# Fitting a minibinder to a greasy helix and charged loops on a YwqK family antitoxin

The chemical problem at this site was to cover a hydrophobic patch with a polar, charged rim. A target helix offered proline, valine and methionine side chains interspersed with lysine and arginine, while nearby loops presented histidine, asparagine and a run of aspartates. Burying nonpolar surface generally pays, but burying a polar group without a partner costs energy.

The target was a YwqK family toxin-antitoxin system antitoxin from Hahella sp. KA22: MRKGSAMSQIDESLLEFNDDDLLVFEGKPYTGETFLNYAGGNIKRAMSYDNGLPSGCCKEWYESGQLKREWLAVRSQGASEEKQYYENGVTLSIRLTEHNIETSYEKYNESGELVEQRKLEANSPMAKVLERMRNVHA

The starting design was a helical minibinder of 64 residues: MTVKEYIQMLLESPNESVRILGFAYLLLEEGEISEEELREVERSTADERMARRIRRKIERLRRQ

The predicted pose of the binder on its target:
């Protein structure tokens, strides 16, 4: 049996967001993990925060206990992936981001067929922004 | 403070959403995107409160 981490985990319902949209505990921006449960007691959401902003592995579950959503929350540049799932475990969507800008999005139906696709267009205003951000951080 | 000076502050922000808007305003100043294209970037930004604060600050600075 694996023992839990020494890091604190706090029920999200005990925390508040301040006027700057930072998660606050006891008057200070929170660093650590949180959980939120459904009314029936099953886990709904697990988040990681750094100074009040999501940072790290984050997950959400259906009340059945099946994984609903998982993503890596990043505070800075870097590629990130978000996956969402139907309750039967079939992939619902995959979203890729870079510098918090969506670079691609795919959505599937419950039969696993692609039903929606978006890609960042090379000459769009957001693509021009991304190019400038890449050049500063390259 | 000028608009250009404020944009430079946005580009140096540790907050990536702020930097996105800062680069969008920089592109506008350079003539690379239009006002309409800038509004597309603002609408795509997840942090609407921040986008409104930045736009209001830019507008105030332009009126000086």
């Amino acid at each position: 049996m694996r023992k839990g981490s020494a890091m604190s985990q706090i029920d999200e319902s005990l925390l508040e967001f301040n006027d700057d949209d930072l998660l606050v505990f006891e008057g200070k921006p929170y660093t650590g993990e949180t959980f939120l449960n459904y009314a029936g007691g099953n886990i709904k959401r697990a988040m990681s925060y750094d100074n009040g902003l999501p940072s790290g592995c984050c997950k959400e579950w259906y009340e059945s206990g099946q994984l609903k959503r998982e993503w890596l929350a990043v505070r800075s540049q870097g590629a990130s992936e978000e996956k969402q799932y139907y309750e039967n475990g079939v992939t619902l969507s995959i979203r890729l981001t870079e510098h918090n800008i969506e670079t691609s999005y795919e959505k599937y139906n419950e039969s696993g067929e692609l039903v929606e696709q978006r890609k960042l267009e090379a000459n769009s205003p957001m693509a021009k922004v991304l190019e400038r951000m890449r050049n500063v951080h390259a | 403070m000028t608009v250009k000076e404020y944009i430079q502050m946005l580009l140096e922000s540790p907050n990536e959403s702020v930097r996105i808007l800062g680069f969008a305003y920089l592109l506008l100043e350079e003539g690379e995107i239009s006002e309409e294209e800038l509004r597309e970037v603002e609408r795509s930004t997840a942090d609407e409160r921040m986008a409104r604060r930045i736009r209001r600050k830019i507008e105030r600075l332009r009126r000086q």

Every complex here was a model, and every binding outcome was computed from those models rather than measured. Each mutant was built on the best design up to that point, the baseline, and compared with it. All substitutions were in the binder.

## Ile20Met, Phe23Val and Glu37Asp

On the binder's second helix, Ile20 lay against target Asn100, Ile101, Val129 and Met133, and Phe23 against target Arg132, Met133 and Val136. Glu37, on the third helix, touched target Pro125. The mutant was predicted to bind about as well as the baseline and was not kept.

Met20 retained only target Ile101 and Met133, Val23 traded target Val136 for Val129, and Asp37 still reached the proline. The patch apparently accepted some reshuffling of hydrophobic side chains.

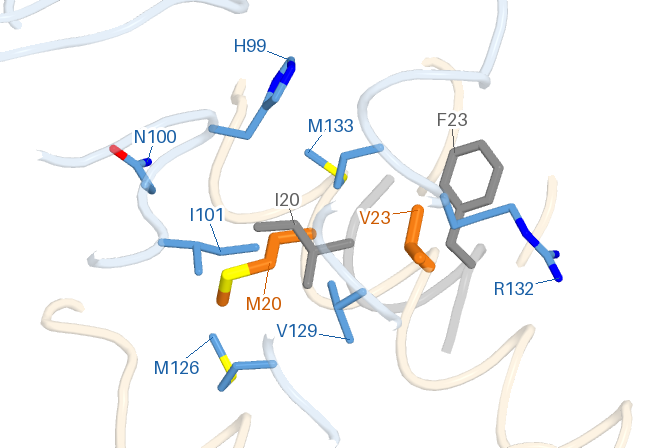
Ile20Met and Phe23Val are shown with old side chains in gray, new ones in orange, and target residues including Ile101, Val129 and Met133 in blue. These views use one predicted model apiece and draw its polar contacts as dashes; a bond that most other predictions lack is treated as absent in the text.

## Leu26Tyr, Ile33Ser and Arg49Phe

Leu26 grazed target Arg132, loop residue Ile33 rested on target Pro125, and Arg49 on the fourth helix formed a salt bridge with target Asp21. This combination was a far poorer predicted binder.

The model found no reliable binding position, so new contacts could not be read. Losing a hydrophobic contact while putting a phenyl ring near aspartates could have been costly, but no single cause was isolated.

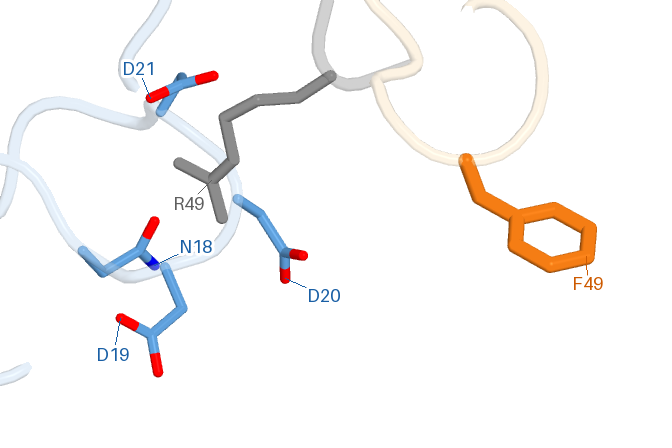
Arg49Phe is overlaid on the earlier design's pose beside target Asn18, Asp19, Asp20 and Asp21.

## Asn15Asp, Phe23Tyr and Val41Ile

Loop residue Asn15 had no consistent partner, Phe23 covered target Arg132, Met133 and Val136, and Val41 on the third helix met target Pro125 and Met126. The calculation had no real preference, so the baseline stayed.

Asp15 found no partner either, and Tyr23 and Ile41 kept their predecessors' contacts, as might be expected from adding just a hydroxyl and a methyl group.

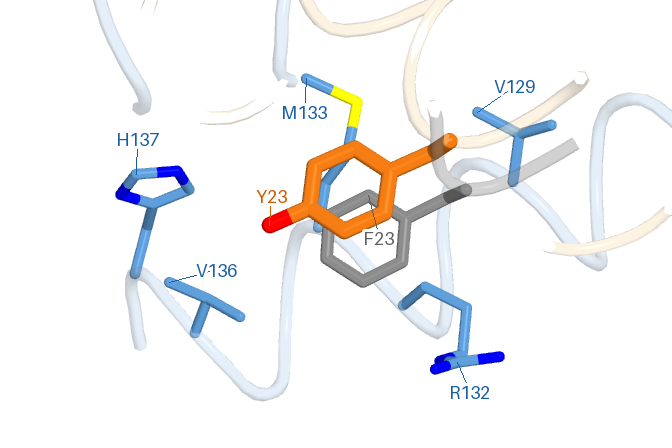
Phe23Tyr is shown near target Arg132, Met133 and Val136.

## Ile20His and Arg49Lys

Ile20 sat between the target's helix and its Asn100 and Ile101, while Arg49 paired with target Asp21. Predicted binding was essentially unchanged, and neither substitution was retained.

His20 preserved the isoleucine's contacts and hydrogen-bonded to the backbone of target His99, whereas Lys49 lost the salt bridge. A compact, probably neutral ring seemed to fit here, although a gain and a loss could have canceled.

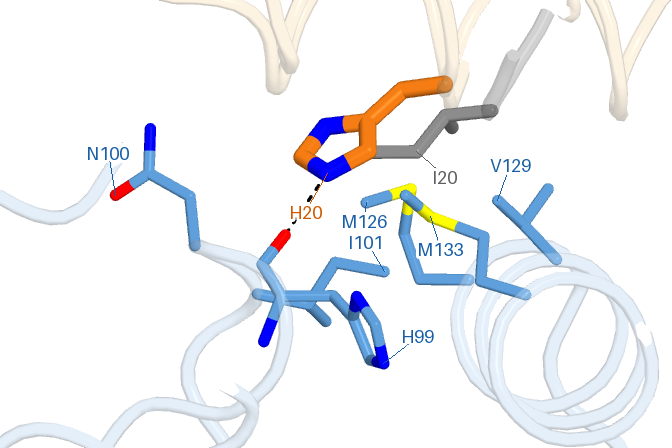
Ile20His is shown among target His99, Asn100, Ile101, Val129 and Met133.

## Ser17Asp, Leu26Gln and Val41Ile

Ser17, early in the second helix, made no lasting contact. Leu26 only brushed target Arg132, and Val41 lay on target Pro125 and Met126. The mutant was a better predicted binder, and all three substitutions entered the baseline.

Asp17 hydrogen-bonded to target Asn100 and Gln26 to target Arg132, while Ile41 kept the valine's partners. Binder Arg19 also gained contact with target Met133, though the Arg49 salt bridge disappeared. Since Val41Ile had already appeared in a neutral mutant, the two acceptors facing the polar rim were the likelier contributors.

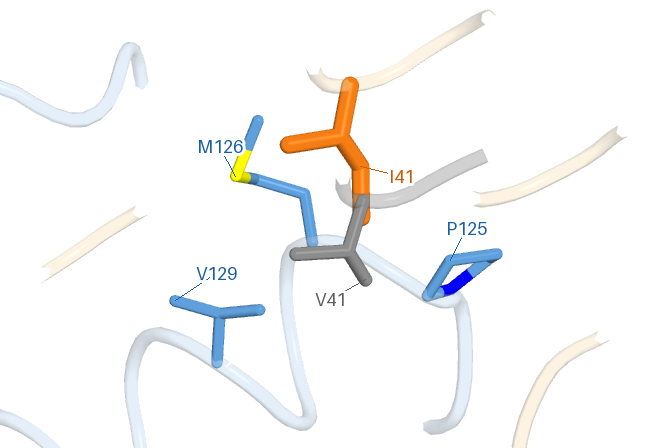
Val41Ile is shown beside target Pro125, Met126 and Val129.

## Ile20Lys, Ile41Met and Arg53Lys

Ile20 occupied the middle of the patch, Ile41 touched target Pro125 and Met126, and Arg53 on the fourth helix was paired with target Asp21. The result was expected to be a much weaker binder.

The binder shifted. Lys20 moved to target His99 and His137, Met41 reached target Asn100, Ile101 and Met126, and binder Glu16 lost its hydrogen bond to target His99. Lys53 kept the salt bridge. The cost of burying a charge at position 20 may have driven the rearrangement.

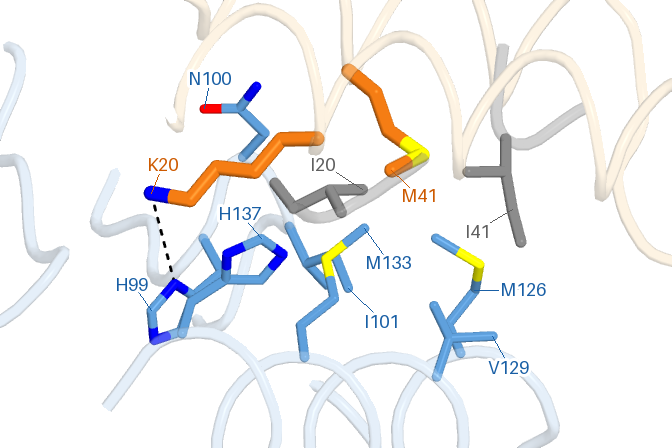
Ile20Lys and Ile41Met are shown with target His99, Asn100, Ile101, Met126 and His137.

## Asp17His and Glu37His

Asp17 hydrogen-bonded to target Asn100, and Glu37 leaned on target Pro125. The two histidines were expected neither to help nor to hurt, and were dropped.

Each touched the same target residue as before. His17 made no hydrogen bond, but binder Glu16 formed one to target Asn100, perhaps compensating. Neither position appeared to require a negative charge.

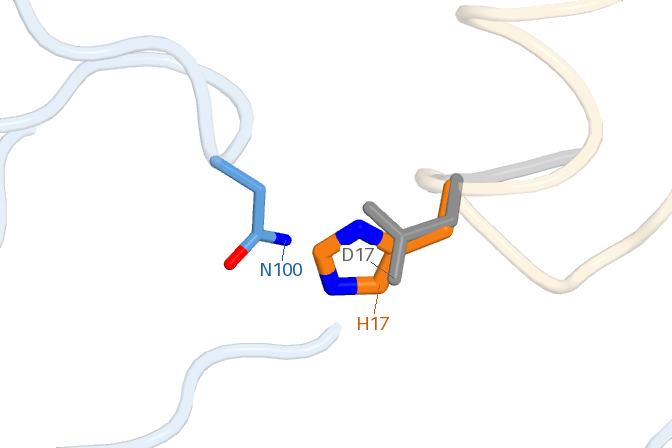
Asp17His is shown next to target Asn100.

## Glu16Tyr and Ile20Glu

Glu16 hydrogen-bonded to target His99 and touched target Asn100 and Met133, while Ile20 spanned target Asn100, Ile101, Val129 and Met133. The calculation strongly disfavored this pair.

Tyr16 held only the histidine. Glu20 hydrogen-bonded to target Asn100 and still touched Met133, but gave up Ile101 and Val129. A polar bond probably could not repay the lost packing and the stripping of water from a carboxylate.

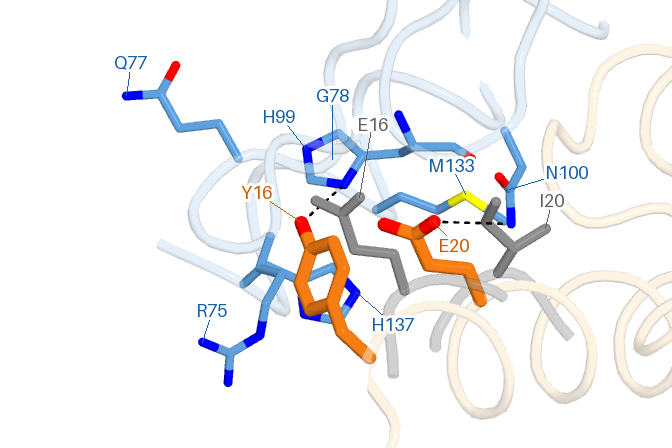
Glu16Tyr and Ile20Glu are shown near target His99, Asn100 and Met133.

## Glu16Arg, Ala24Gln and Glu30Asp

Along the second helix, Glu16 engaged target His99, Ala24 just reached target Val129, and Glu30 formed a salt bridge with target Arg132. This mutant was predicted to bind far worse.

In a displaced pose, Arg16 turned to target Arg75 and Ser76, Gln24 touched target Met133 and bonded to the His99 backbone, and Asp30 had no steady partner. Binder Ile20 lost target Ile101. Either the charge reversal or the added bulk at position 24 could have dislodged the helix.

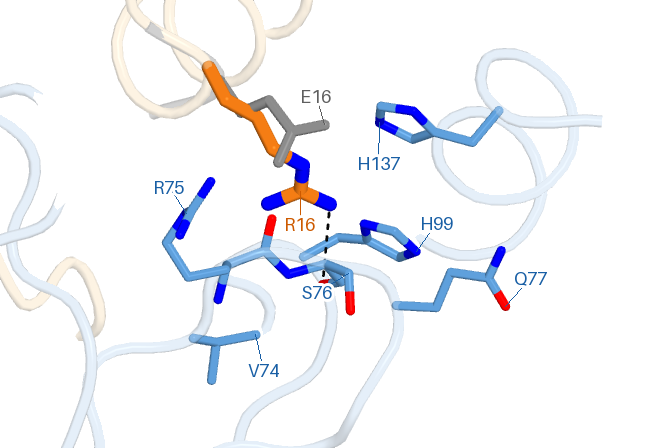
Glu16Arg is shown near target Arg75, Ser76 and His99, with the old binder overlaid on the new pose.

## Phe23Ile and Ala24Asn

Phe23 covered target Arg132, Met133 and Val136, and its neighbor Ala24 skimmed target Val129. Together, the substitutions were expected to hurt badly.

Ile23 touched target Val129, Arg132 and Met133, just as the tolerated valine had, while Asn24 found no stable contact. Suspicion therefore fell on an unpartnered amide beside a hydrophobic surface, although the modest contact changes did not explain so large a drop.

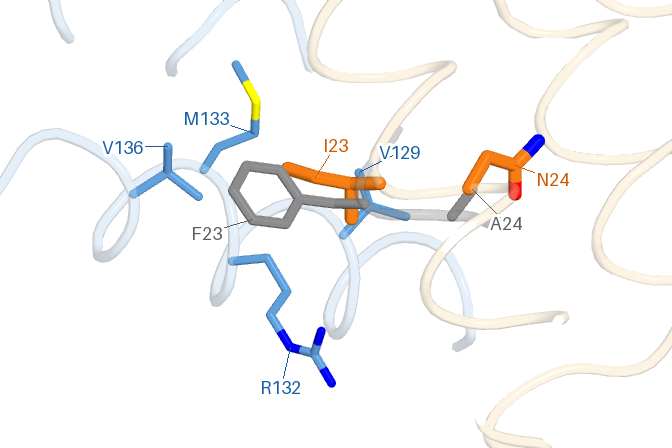
Phe23Ile and Ala24Asn are shown against target Val129, Arg132, Met133 and Val136.

## Asp17Glu and Arg53Gln

Asp17 bonded to target Asn100, and Arg53 paired with target Asp21. The mutant was neither a better nor a poorer predicted binder, leaving the baseline in place.

Glu17 preserved the hydrogen bond. Gln53 lost contact, and binder Asn15 and Met50 also let go of target Asp21. These interactions seemed to contribute little here, perhaps because water competed well for them.

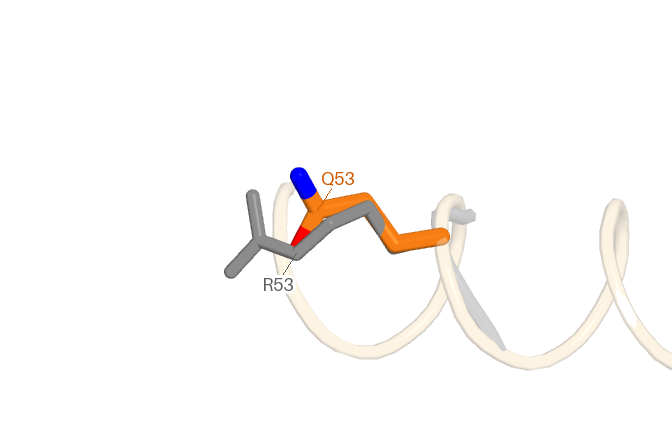
Arg53Gln is shown with the old binder overlaid on the new pose and no target residue near enough to draw.

## Pro14Ala, Ile20Lys and Ser44Lys

Loop residue Pro14 rested on target Leu53, Ile20 sat in the hydrophobic patch, and Ser44 on the third helix grazed target Met126. The mutant was expected to be a weaker binder.

Ala14 scarcely reached the leucine, and Lys44 lay against target Met126. Lys20 stayed among target Ile101, Met126, Val129 and Met133. Its hydrocarbon stem could pack there, but its charge probably suited those surroundings poorly. Losing the proline may also have loosened the loop.

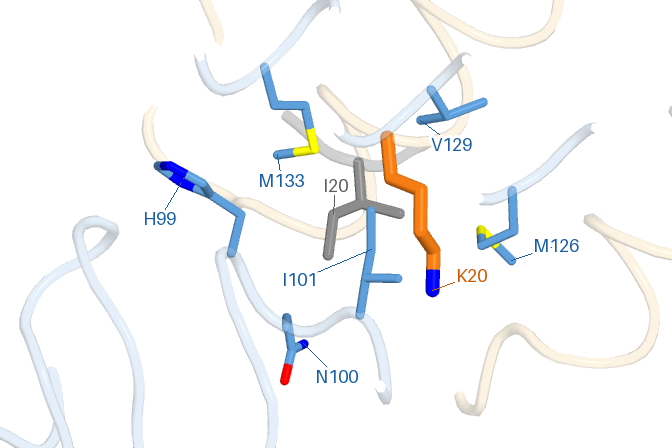
Ile20Lys is shown among target Ile101, Met126, Val129 and Met133.

## Glu30Lys and Asp47Ser

Glu30 formed a salt bridge with target Arg132. Loop residue Asp47 had no steady contact, though in the starting design it had been close to target Asp21. The calculation favored this mutant, which became the baseline.

Ser47 hydrogen-bonded to target Asp21, and binder Arg53 moved from that residue to the backbone of target Asp19. Lys30 sat near the like charge of target Arg132, but binder Glu32 took over the salt bridge. Replacing an acid with a donor beside the acidic loop was a plausible source of the gain, though it was not tested alone.

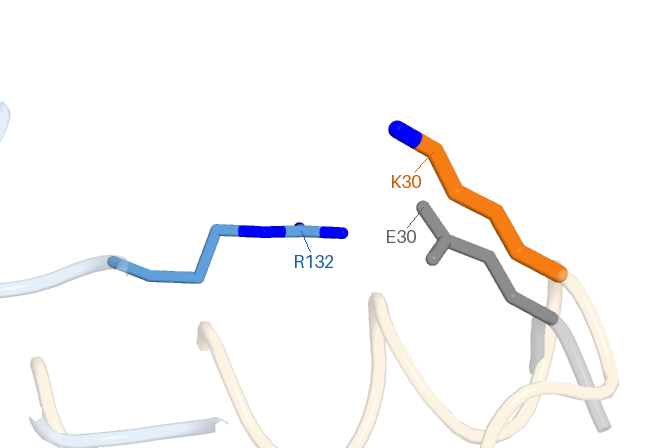
Glu30Lys is shown beside target Arg132.

## Phe23Tyr, Glu48Arg and Ile58Val

Phe23 now touched target Arg132 and Met133, while Glu48 and Ile58 on the fourth helix had no regular target partners. Predicted binding stayed level, and the mutant was set aside.

Tyr23 extended to target Val136, and Arg48 and Val58 remained unengaged. The extra reach apparently counted for little in this combination.

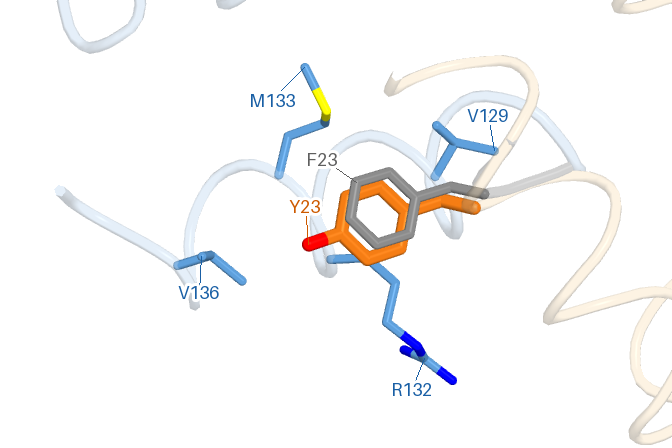
Phe23Tyr is shown with target Val129, Arg132, Met133 and Val136.

## Ile20Tyr and Phe23Tyr

Ile20 contacted target Asn100, Ile101, Val129 and Met133, with Phe23 a turn away on target Arg132 and Met133. The double tyrosine was a much poorer predicted binder.

The pose slid, leaving Tyr20 on target His99 and Met133, and Tyr23 on target Met133 and Val136. Binder Glu16 lost its hold on the histidine. Because Tyr23 had been tolerated twice, the likely trouble was a ring too large for position 20.

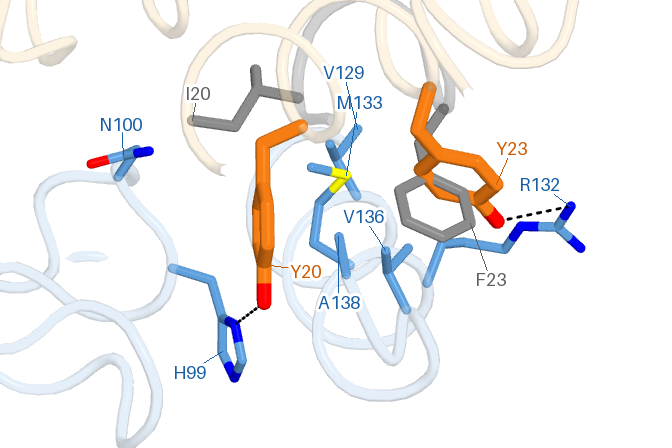
Ile20Tyr and Phe23Tyr are shown near target His99, Met133 and Val136.

## Pro14Met and Arg53Tyr

Pro14 lightly touched target Leu53 and Ser76, and Arg53 lay against target Asp19, bonding to its backbone. These substitutions were predicted to bind worse as a pair.

Met14 only skimmed target Asn51, Leu53 and Arg75, and Tyr53 made no steady contact. Glutamine at position 53 had been tolerated on an earlier baseline, so lost loop rigidity at position 14 was a reasonable, unproven explanation.

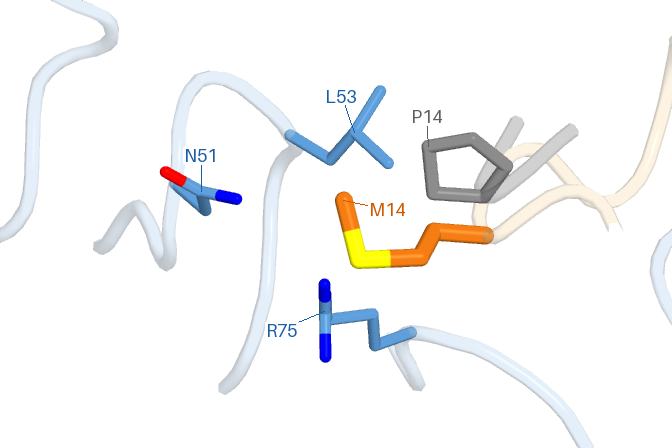
Pro14Met is shown near target Asn51, Leu53 and Arg75.

## Phe23Tyr, Lys30Glu and Ser44Ala

Phe23 lay on target Arg132 and Met133, Lys30 was near that arginine, and Ser44 brushed target Met126. The calculation neither favored nor disfavored the mutant, and the baseline stood.

Tyr23 added target Val136, and Ala44 remained a marginal contact. Glu30 reclaimed the salt bridge as binder Glu32 lost it, suggesting that either glutamate could serve the arginine.

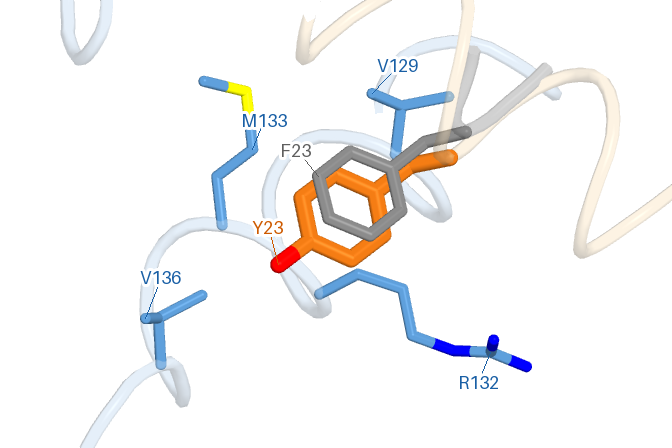
Phe23Tyr is shown facing target Arg132, Met133 and Val136.

## Phe23Met, Ala24Tyr and Arg49Lys

Phe23 met target Arg132 and Met133, and Ala24 grazed target Val129. Arg49 again paired with target Asp21 and also bonded to the backbone of target Asn18. A far weaker binder was expected from this set.

The binder docked differently. Met23 kept only target Met133, Lys49 lost its partners, and Tyr24 reached target Ile101, Met133 and the His99 backbone. As with glutamine and asparagine, a larger residue at position 24 probably did not fit the original arrangement.

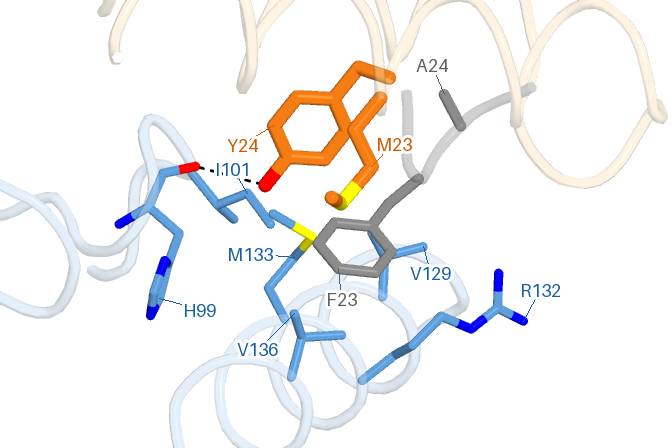
Phe23Met and Ala24Tyr are shown with target His99, Ile101, Val129 and Met133.

## Phe23Tyr, Ser44Ala and Ala51Val

Phe23 touched target Arg132 and Met133, Ser44 barely met target Met126, and Ala51 on the fourth helix had no stable target contact. The mutant was predicted to bind better, and all three substitutions were kept.

Tyr23 reached target Val136, Ala44 still only grazed target Met126, and Val51 stayed unengaged. The first two substitutions had been neutral alongside Lys30Glu, so the contacts did not explain the gain. Val51 may have acted through the binder's own packing.

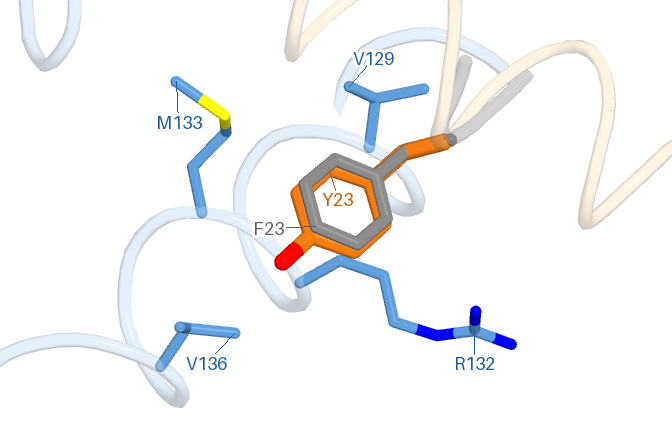
Phe23Tyr is shown alongside target Arg132, Met133 and Val136.

## What this target wanted from a binder

That last mutant was the best design overall: MTVKEYIQMLLESPNEDVRILGYAYQLLEKGEISEEELREIERATASERMVRRIRRKIERLRRQ

It carried Ser17Asp, Phe23Tyr, Leu26Gln, Glu30Lys, Val41Ile, Ser44Ala, Asp47Ser and Ala51Val. It was a far better predicted binder than the start, with a confidently modeled interface.

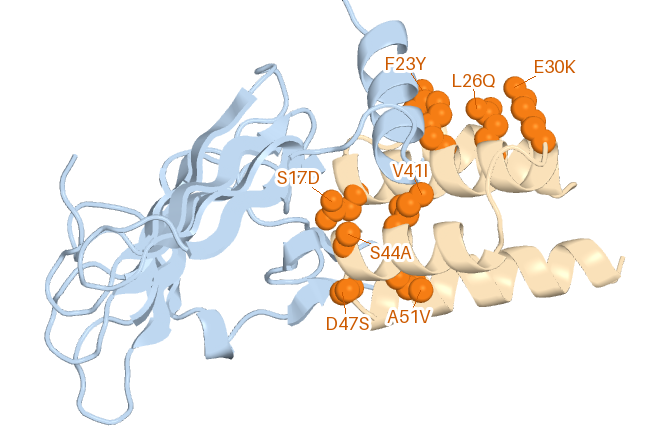
The final complex is shown with the target in pale blue, the binder in pale orange, and side chains that differ from the start as orange spheres.

The predictions favored an interface centered on the binder's second helix. Position 20 suited a medium-sized, uncharged side chain against target Ile101, Val129 and Met133, with isoleucine retained and methionine and histidine tolerated. Tyrosine or phenylalanine at 23 covered target Arg132 and Met133, beside a small alanine at 24. Binder Leu27, Ile33 and Ile41 extended the nonpolar cover toward target Pro125 and Met126.

Around the rim, the calculation favored designs with matched polar partners: Glu16 for target His99, Asp17 for target Asn100, and Gln26 plus a glutamate at 30 or 32 for target Arg132. Ser47, Arg49 and Arg53 faced the target's aspartates, although each arginine had been replaced without a predicted loss in one mutant.

The predictions argued against a charge or tyrosine at 20, anything larger than alanine at 24, and replacing Glu16 or Pro14. Each warning rested on mutants with several substitutions, but the pattern was consistent: new hydrogen bonds did not rescue designs that had disturbed the central hydrophobic packing.